# Nanobody mutants against a DUF2750 domain-containing protein

Target, a DUF2750 domain-containing protein: MSQSGSQAAAFFRDVRQGSVVWLVRDDNGSPTHLSADGTRSLPFWSTSPRAQRAAKIWGDGLRVESMPLDTWLDRVLPDAARDGLMIGINWSGARLVGWSFTPNEVLNRLSAAHTMP

Starting nanobody, numbered sequentially along the chain: EVQLVESGGGLVQPGGSLRLSCAASGFYFDFSNMSWVRQAPGKGLEWVATISDTGSNKYYVDSVKGRFTISRDNAKKSLYLQMNSLRAEDTAVYYCARHPPGSVDGSNVNSLSHRGQGTLVTVSS

Co-folded model of the target and the binder:
């Protein structure tokens, strides 16, 4: 939980600095995780090494890709919100655990000005 | 706003060919798996074909395999269905449909997030 919180904080710091979001894909697109409560999360990573580690853990045939942060904000997050998907961020470890946020929560955290943490 | 606009339908004789097009806007087309579904008069929706977001994988319902080819052009944000050797039972309104991000299963038409208004294909002698 605190490890997942540190990974989440790293995500928001890193994507602001790098202006790039990383993901894993195979020939059928990006994998998702379905939670026991029926919510589905689409995961992303803040750096290439994080995504590469996750791809090795998750399964065969996954490749690491990136997209510009503004494309992610303008296209991917609104699509995910429309589809009822959560956004997984910097999932790690042998079970690929981590926090998931609604797309609006992600937007709020990335668009927050100096006036709010 | 998501828009999917199908075109290319029409009247054709059995054995003929048609090419359907779908122009997409308002969503990240390159990140979306896409499908064609159809609805024959008085019937429910039937899945026809699915193409992955990169175009690398294509899937077809058995009744059209070998006759229909799904394709996409991500630069033009367009989805296509080449229909050859058409039969009377192919008569239907054809819809282009968007999968939610991360979804690969088009055979459950209820899982598709959006579809267009459709284009009518009539196969009749």
């Amino acid at each position: 939980m605190s490890q997942s919180g540190s990974q989440a904080a790293a995500f928001f710091r890193d994507v602001r600095q790098g202006s790039v979001v990383w993901l894993v894909r195979d020939d059928n697109g990006s994998p998702t995780h379905l939670s026991a409560d029926g919510t589905r999360s689409l995961p992303f990573w803040s750096t290439s090494p994080r995504a590469q580690r996750a791809a090795k853990i998750w399964g065969d045939g996954l490749r690491v890709e990136s997209m510009p942060l503004d494309t992610w904000l303008d296209r991917v997050l609104p699509d995910a919100a429309r589809d009822g998907l959560m956004i997984g961020i910097n999932w790690s470890g042998a079970r690929l655990v981590g926090w998931s946020f609604t797309p609006n929560e992600v937007l709020n955290r990335l668009s927050a000005a100096h006036t709010m943490p | 706003e998501v828009q999917l606009v199908e075109s290319g339908g029409g009247l054709v004789q059995p054995g003929g060919s048609l090419r359907l097009s779908c122009a997409a806007s308002g969503f990240y087309f390159d990140f979306s798996n896409m499908s064609w579904v159809r609805q024959a008069p008085g019937k429910g929706l039937e899945w026809v074909a699915t193409i992955s977001d990169t175009g690398s994988n294509k899937y077809y319902v058995d009744s059209v395999k070998g006759r229909f080819t799904i394709s996409r052009d991500n630069a033009k944000k367009s989805l296509y269905l080449q229909m050859n050797s058409l039969r009377a039972e192919d008569t239907a309104v054809y819809y282009c449909a968007r999968h939610p991000p991360g979804s690969v299963d088009g055979s459950n038409v209820n899982s598709l997030s959006h579809r267009g208004q459709g284009t009518l294909v009539t196969v009749s002698s």

All structures and binding effects here come from computation, not experiment.

## Y59F and R98S

Q: Binder Y59 hydrogen-bonds to target N28, while R98 forms salt bridges with target D79 and D83. What do Y59F and R98S do?

A: The mutant is predicted to bind much more weakly, so the starting design remains the incumbent. No reliable pose emerges, but losing both a hydroxyl and a positive charge plausibly removes those bonds.

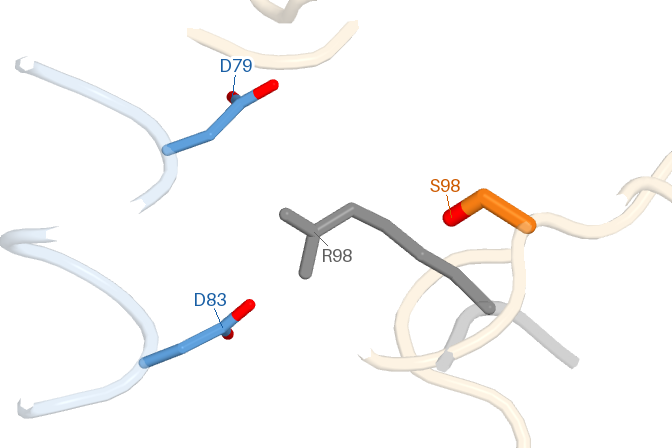
R98S beside target D79 and D83, with the old side chain gray, the new one orange and target residues blue. Here and below, any dashes link polar atoms that lie close in one sampled model; a bond that most other predictions lack is treated as absent in the text.

## Y28P and D53N

Q: Binder Y28, in CDR1, rests against target T71, R75 and V76, and its backbone bonds to D79. In CDR2, D53 pairs with target R25. How do Y28P and D53N fare?

A: Predicted binding is far weaker, and the pose is uncertain. Proline may distort the backbone, while asparagine cannot form a salt bridge.

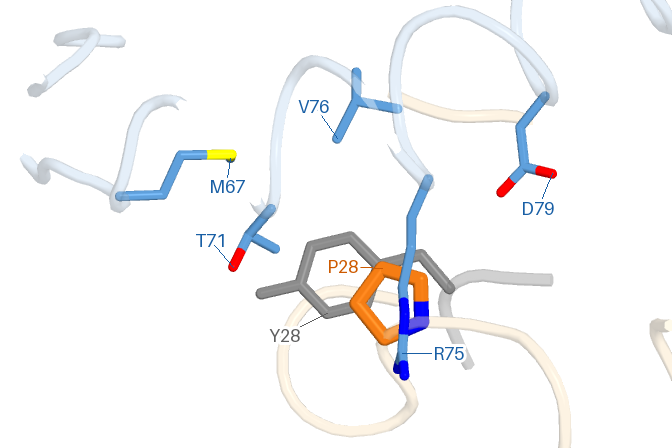
Y28P with target M67, T71, R75, V76 and D79.

## Y28N and N57T

Q: Y28N replaces the same ring, and N57T alters a CDR2 residue touching target D27 and N28. What follows?

A: This mutant is also predicted to bind much more weakly, with no dependable pose. Asparagine may be too small and polar to replace the ring, though N57T could contribute.

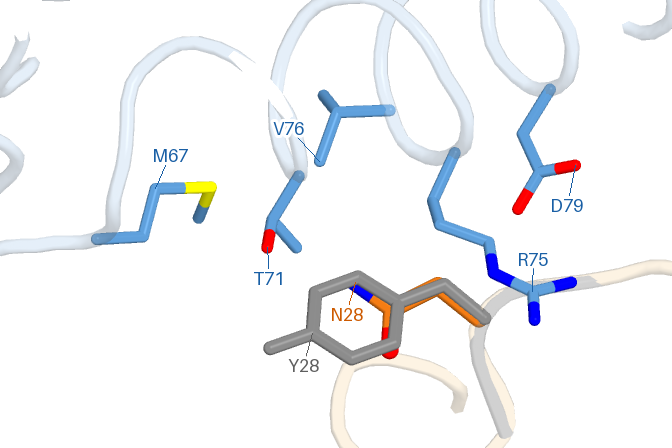
Y28N, laid onto the incumbent's pose, near target M67, T71, R75, V76 and D79.

## F27V and D53A

Q: Binder F27 grazes target R75, D79 and R82, while binder D53 pairs with target R25. What if both shrink?

A: The mutant is predicted to bind more weakly. Its placement is unclear, but losing the acid opposite R25 is a possible cause.

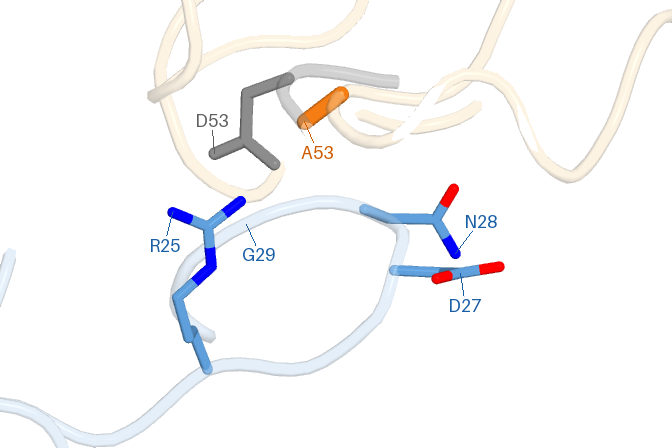
D53A with target R25, D27, N28 and G29.

## S56R and P100K

Q: Binder S56 lies against target D27, and P100, in CDR3, against target D83. What happens with arginine and lysine here?

A: Modelled binding weakens sharply, and no trustworthy pose is found. The charges look complementary, but the long side chains may not fit.

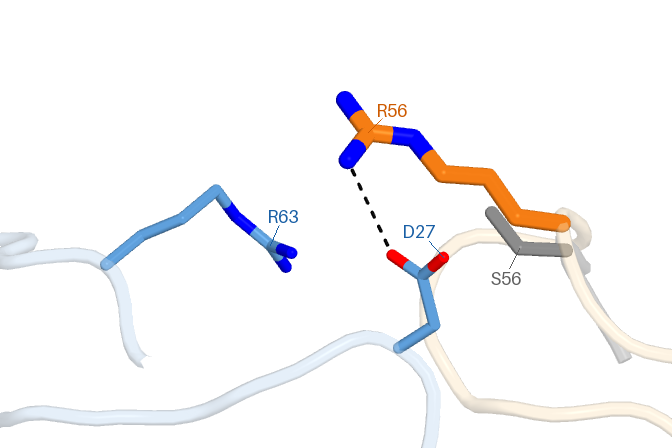
S56R near target D27 and R63.

## D30E and K58T

Q: Neither D30 in CDR1 nor K58 in CDR2 holds a steady target contact. Do D30E and K58T matter?

A: The mutant is predicted to bind much more tightly and becomes the incumbent. E30 forms a salt bridge with target R75, probably thanks to its extra methylene. Binder G102 gains a backbone bond to target S30. T58 makes no steady contact, but its contribution cannot be excluded.

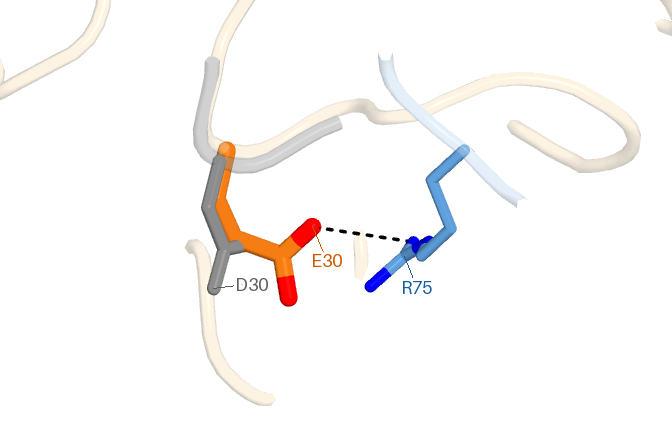
D30E beside target R75.

## N108D

Q: N108, in CDR3, has no lasting contact with the target. What does aspartate do there?

A: It gives tighter predicted binding and is carried forward. The contacts do not explain why: D108 makes no steady ones, binder F31 leaves target R25, and the G102 backbone bond disappears.

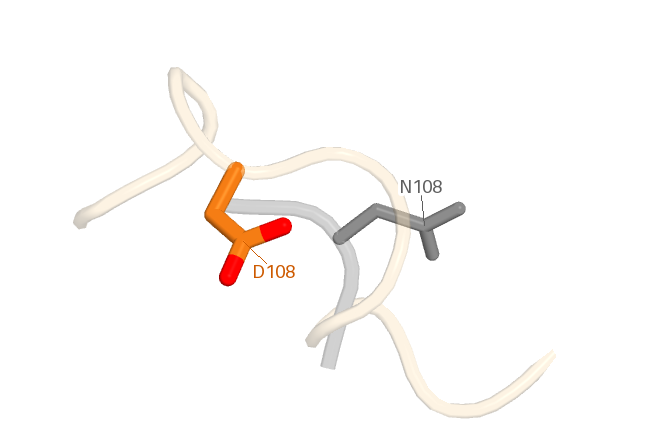
N108D, with the old binder laid onto the new pose and no target residue close enough to draw.

## Y59Q and H114D

Q: Binder Y59 bonds to target N28, and H114, in CDR3, leans on target R82. How do glutamine and aspartate compare?

A: The mutant is predicted to bind far more weakly. Q59 loses the bond, while D114 sits near target D83, probably repelling it. Some contacts form elsewhere, but binder R98 loses its bridge to target D79.

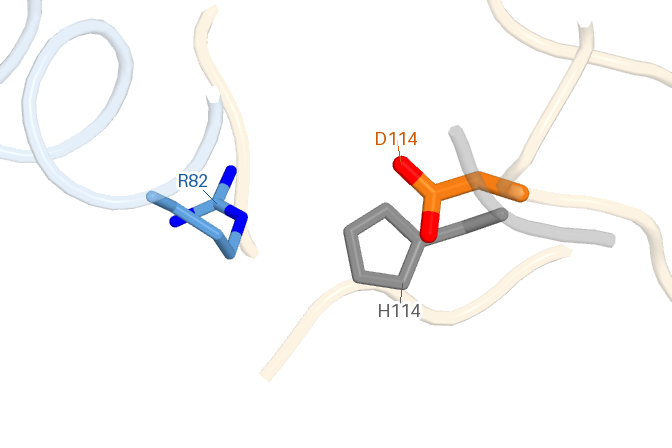
H114D beside target R82.

## E30D and D53E

Q: Binder E30 and D53 pair with target R75 and R25, respectively. What if the first acid shortens and the second lengthens?

A: Predicted binding is much weaker despite the unchanged charge. D30 loses its salt bridge while E53 keeps one, suggesting that reach matters at position 30, although E53 may also fit poorly.

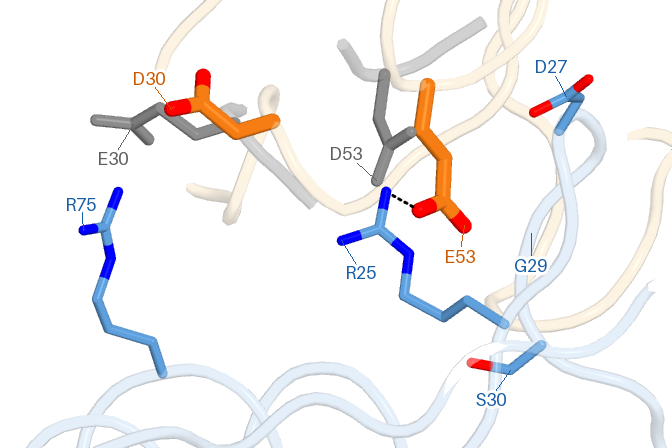
D53E and E30D with target R25, D27, G29, S30 and R75.

## N57Q and P101L

Q: Binder N57 hydrogen-bonds to target N28, and P101, in CDR3, touches target D83 and L85. What comes of N57Q and P101L?

A: This mutant is predicted to bind more tightly and takes over as the incumbent. Q57 rests against target D27. L101 contacts target L42, D79 and A80, and its backbone bonds to D83. Leucine offers nonpolar reach and the backbone NH that proline lacks, which may help, though neither mutation is tested alone.

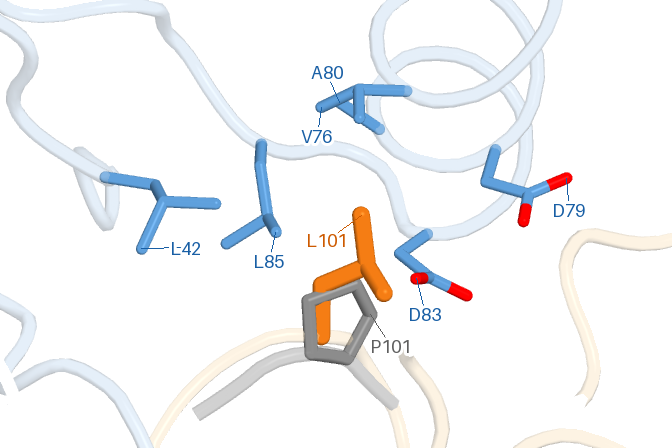
P101L among target L42, V76, D79, A80, D83 and L85.

## F27L and D53K

Q: Binder F27 only brushes the target, whereas D53 pairs with target R25. What do leucine and lysine change?

A: The mutant is predicted to bind much more weakly. L27 gains a backbone bond to target R75 and K53 reaches target E65, but K53 also lies against R25, where repulsion is likely. Binder H114 loses contact with target R82.

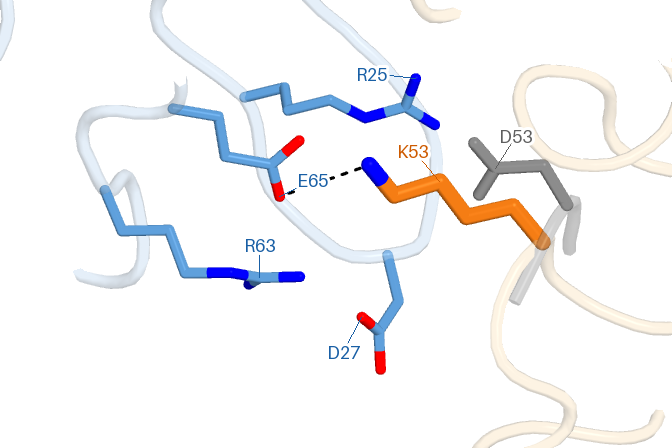
D53K with target R25, D27, R63 and E65.

## N33L and Q57N

Q: N33, in CDR1, hydrogen-bonds to the backbone of target N28, and binder Q57 touches target D27. How do N33L and Q57N fare?

A: Together they weaken predicted binding. N57 adds a hydrogen bond to D27, but L33 merely rests against N28, suggesting that the polar contact at position 33 is useful.

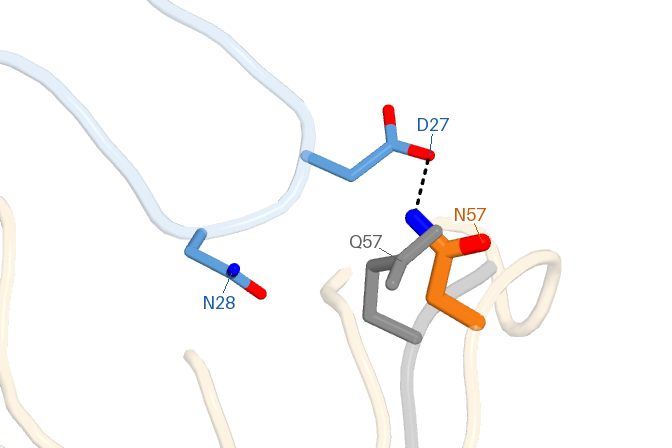
Q57N beside target D27 and N28.

## F31L and S103A

Q: F31, in CDR1, nestles against target L23, M67 and V76. S103, in CDR3, lies along target N28, G29 and S30. What do F31L and S103A do?

A: The mutant is predicted to bind far more weakly. A103 retains serine's contacts, whereas L31 only skims the target. An underfilled hydrophobic patch is the likelier cause.

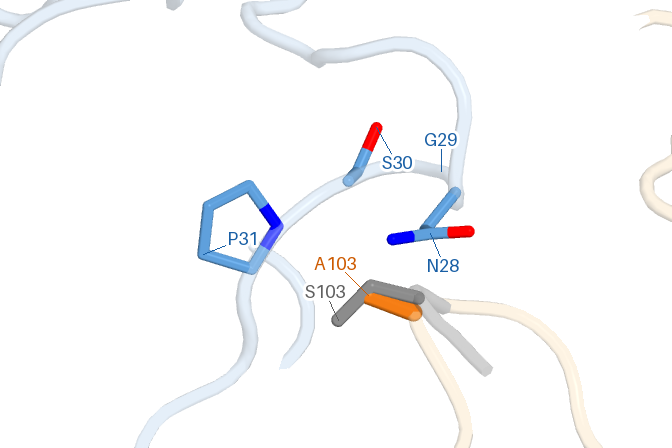
S103A along target N28, G29, S30 and P31.

## P100A and G102S

Q: Binder P100 sits against target D83, and binder G102 lightly touches target N28, S30, T32 and L42. What happens with alanine and serine?

A: Computed binding is much weaker. A100 still meets D83 and S102 grazes S30, but binder S103 loses its backbone bond to S30. Proline's rigidity or glycine's freedom may be needed to shape this loop.

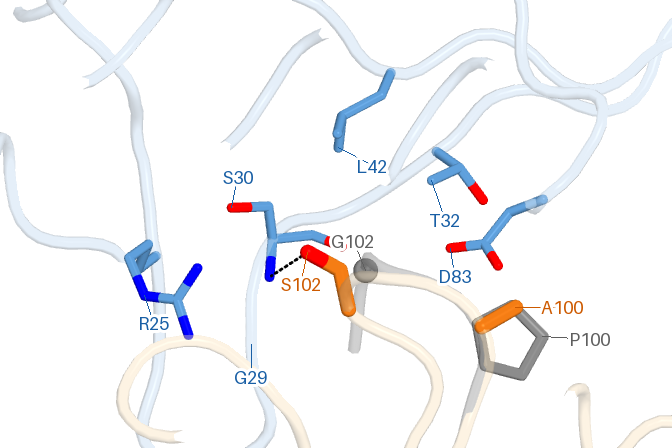
G102S and P100A with target R25, G29, S30, T32, L42 and D83.

## D53Q and R98Y

Q: Binder D53 pairs with target R25, and binder R98 with target D79 and D83. How do neutral glutamine and tyrosine compare?

A: This mutant is predicted to bind much more weakly. Q53 hydrogen-bonds to R25, and Y98 to target R82 and D83, but both positions lose their salt bridges, as does binder E30. New hydrogen bonds, including several to target D27, apparently cannot compensate.

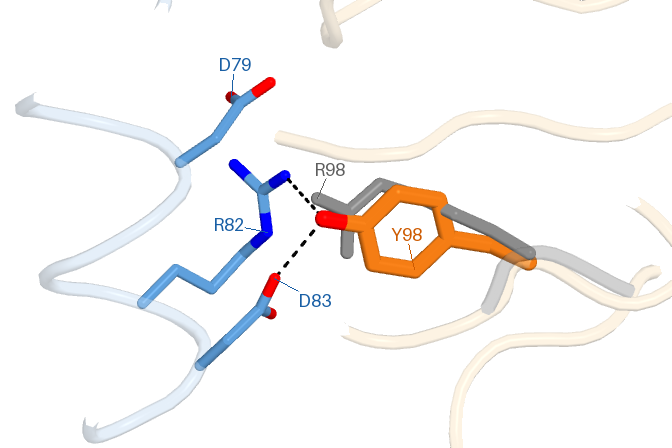
R98Y beside target D79, R82 and D83.

## S103T

Q: Binder S103 touches target N28 and G29 and bonds backbone to backbone with S30. What does threonine's extra methyl do?

A: Predicted binding is essentially unchanged, and the incumbent keeps serine. T103 adds a bond to S30 but loses the G29 contact. The preserved backbone bond may matter more than the side chain.

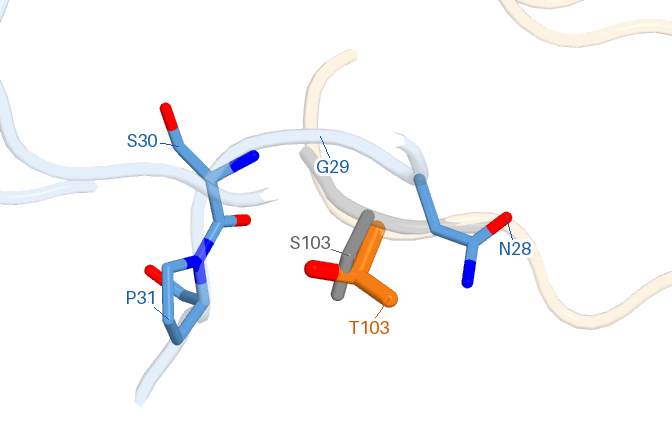
S103T along target N28, G29, S30 and P31.

## R98H and P100Y

Q: Binder R98 bridges target D79 and D83, and binder P100 also touches D83. What follows from histidine and tyrosine here?

A: Far weaker binding is predicted, without a credible pose. Histidine is shorter and mostly neutral, so it probably loses the bridges, while tyrosine may crowd the loop.

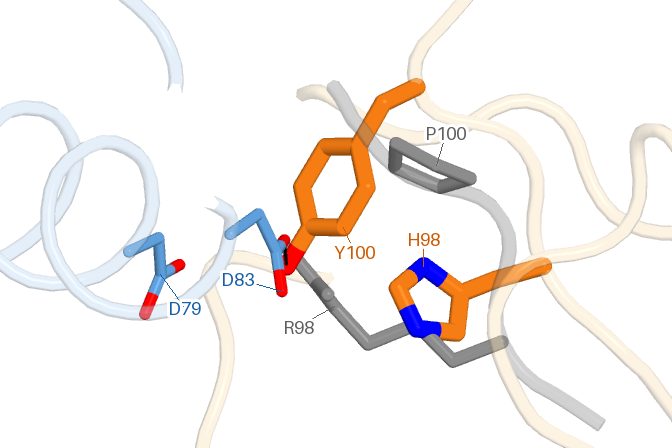
P100Y and R98H near target D79 and D83.

## N33S and D53N

Q: Binder N33 bonds to the backbone of target N28, and binder D53 pairs with target R25. What do serine and asparagine change?

A: The mutant is predicted to bind more weakly. S33 scarcely reaches N28, and N53 holds R25 by a hydrogen bond instead of a salt bridge. Either loss could be responsible.

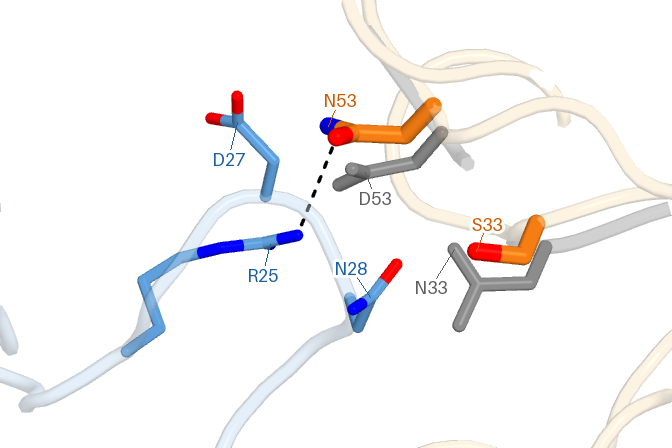
D53N and N33S with target R25, D27 and N28.

## The final design and what the target wants

The best design carries D30E, K58T, N108D, N57Q and P101L, and is predicted to bind much more tightly than the start, with a confidently modelled interface.

Final sequence: EVQLVESGGGLVQPGGSLRLSCAASGFYFEFSNMSWVRQAPGKGLEWVATISDTGSQTYYVDSVKGRFTISRDNAKKSLYLQMNSLRAEDTAVYYCARHPLGSVDGSDVNSLSHRGQGTLVTVSS

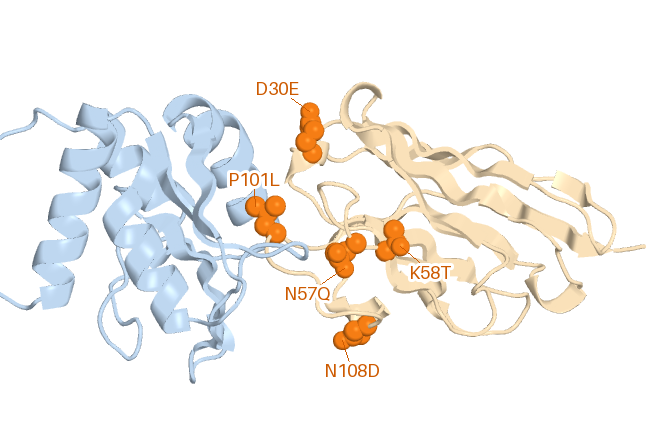
The final complex, with the target pale blue, the binder pale orange and side chains that differ from the start as orange spheres.

Most mutations come in pairs, so preferences at single positions are inferences. The predictions favor three charged anchors on the binder: glutamate at 30 for target R75, aspartate at 53 for target R25, and arginine at 98 for target D79 and D83.

They also favor aromatic binder residues Y28 and F31 around target V76, and leucine at 101 against target L42 and A80. Along the target's D27–S30 loop, they favor polar binder residues N33, Q57 and Y59, plus a backbone bond from serine or threonine at 103, with P100 and G102 preserved nearby.

The predictions argue against neutralizing or reversing the anchors, shrinking those aromatic residues, putting bulk at binder position 100, or placing an acid at 114 near target D83.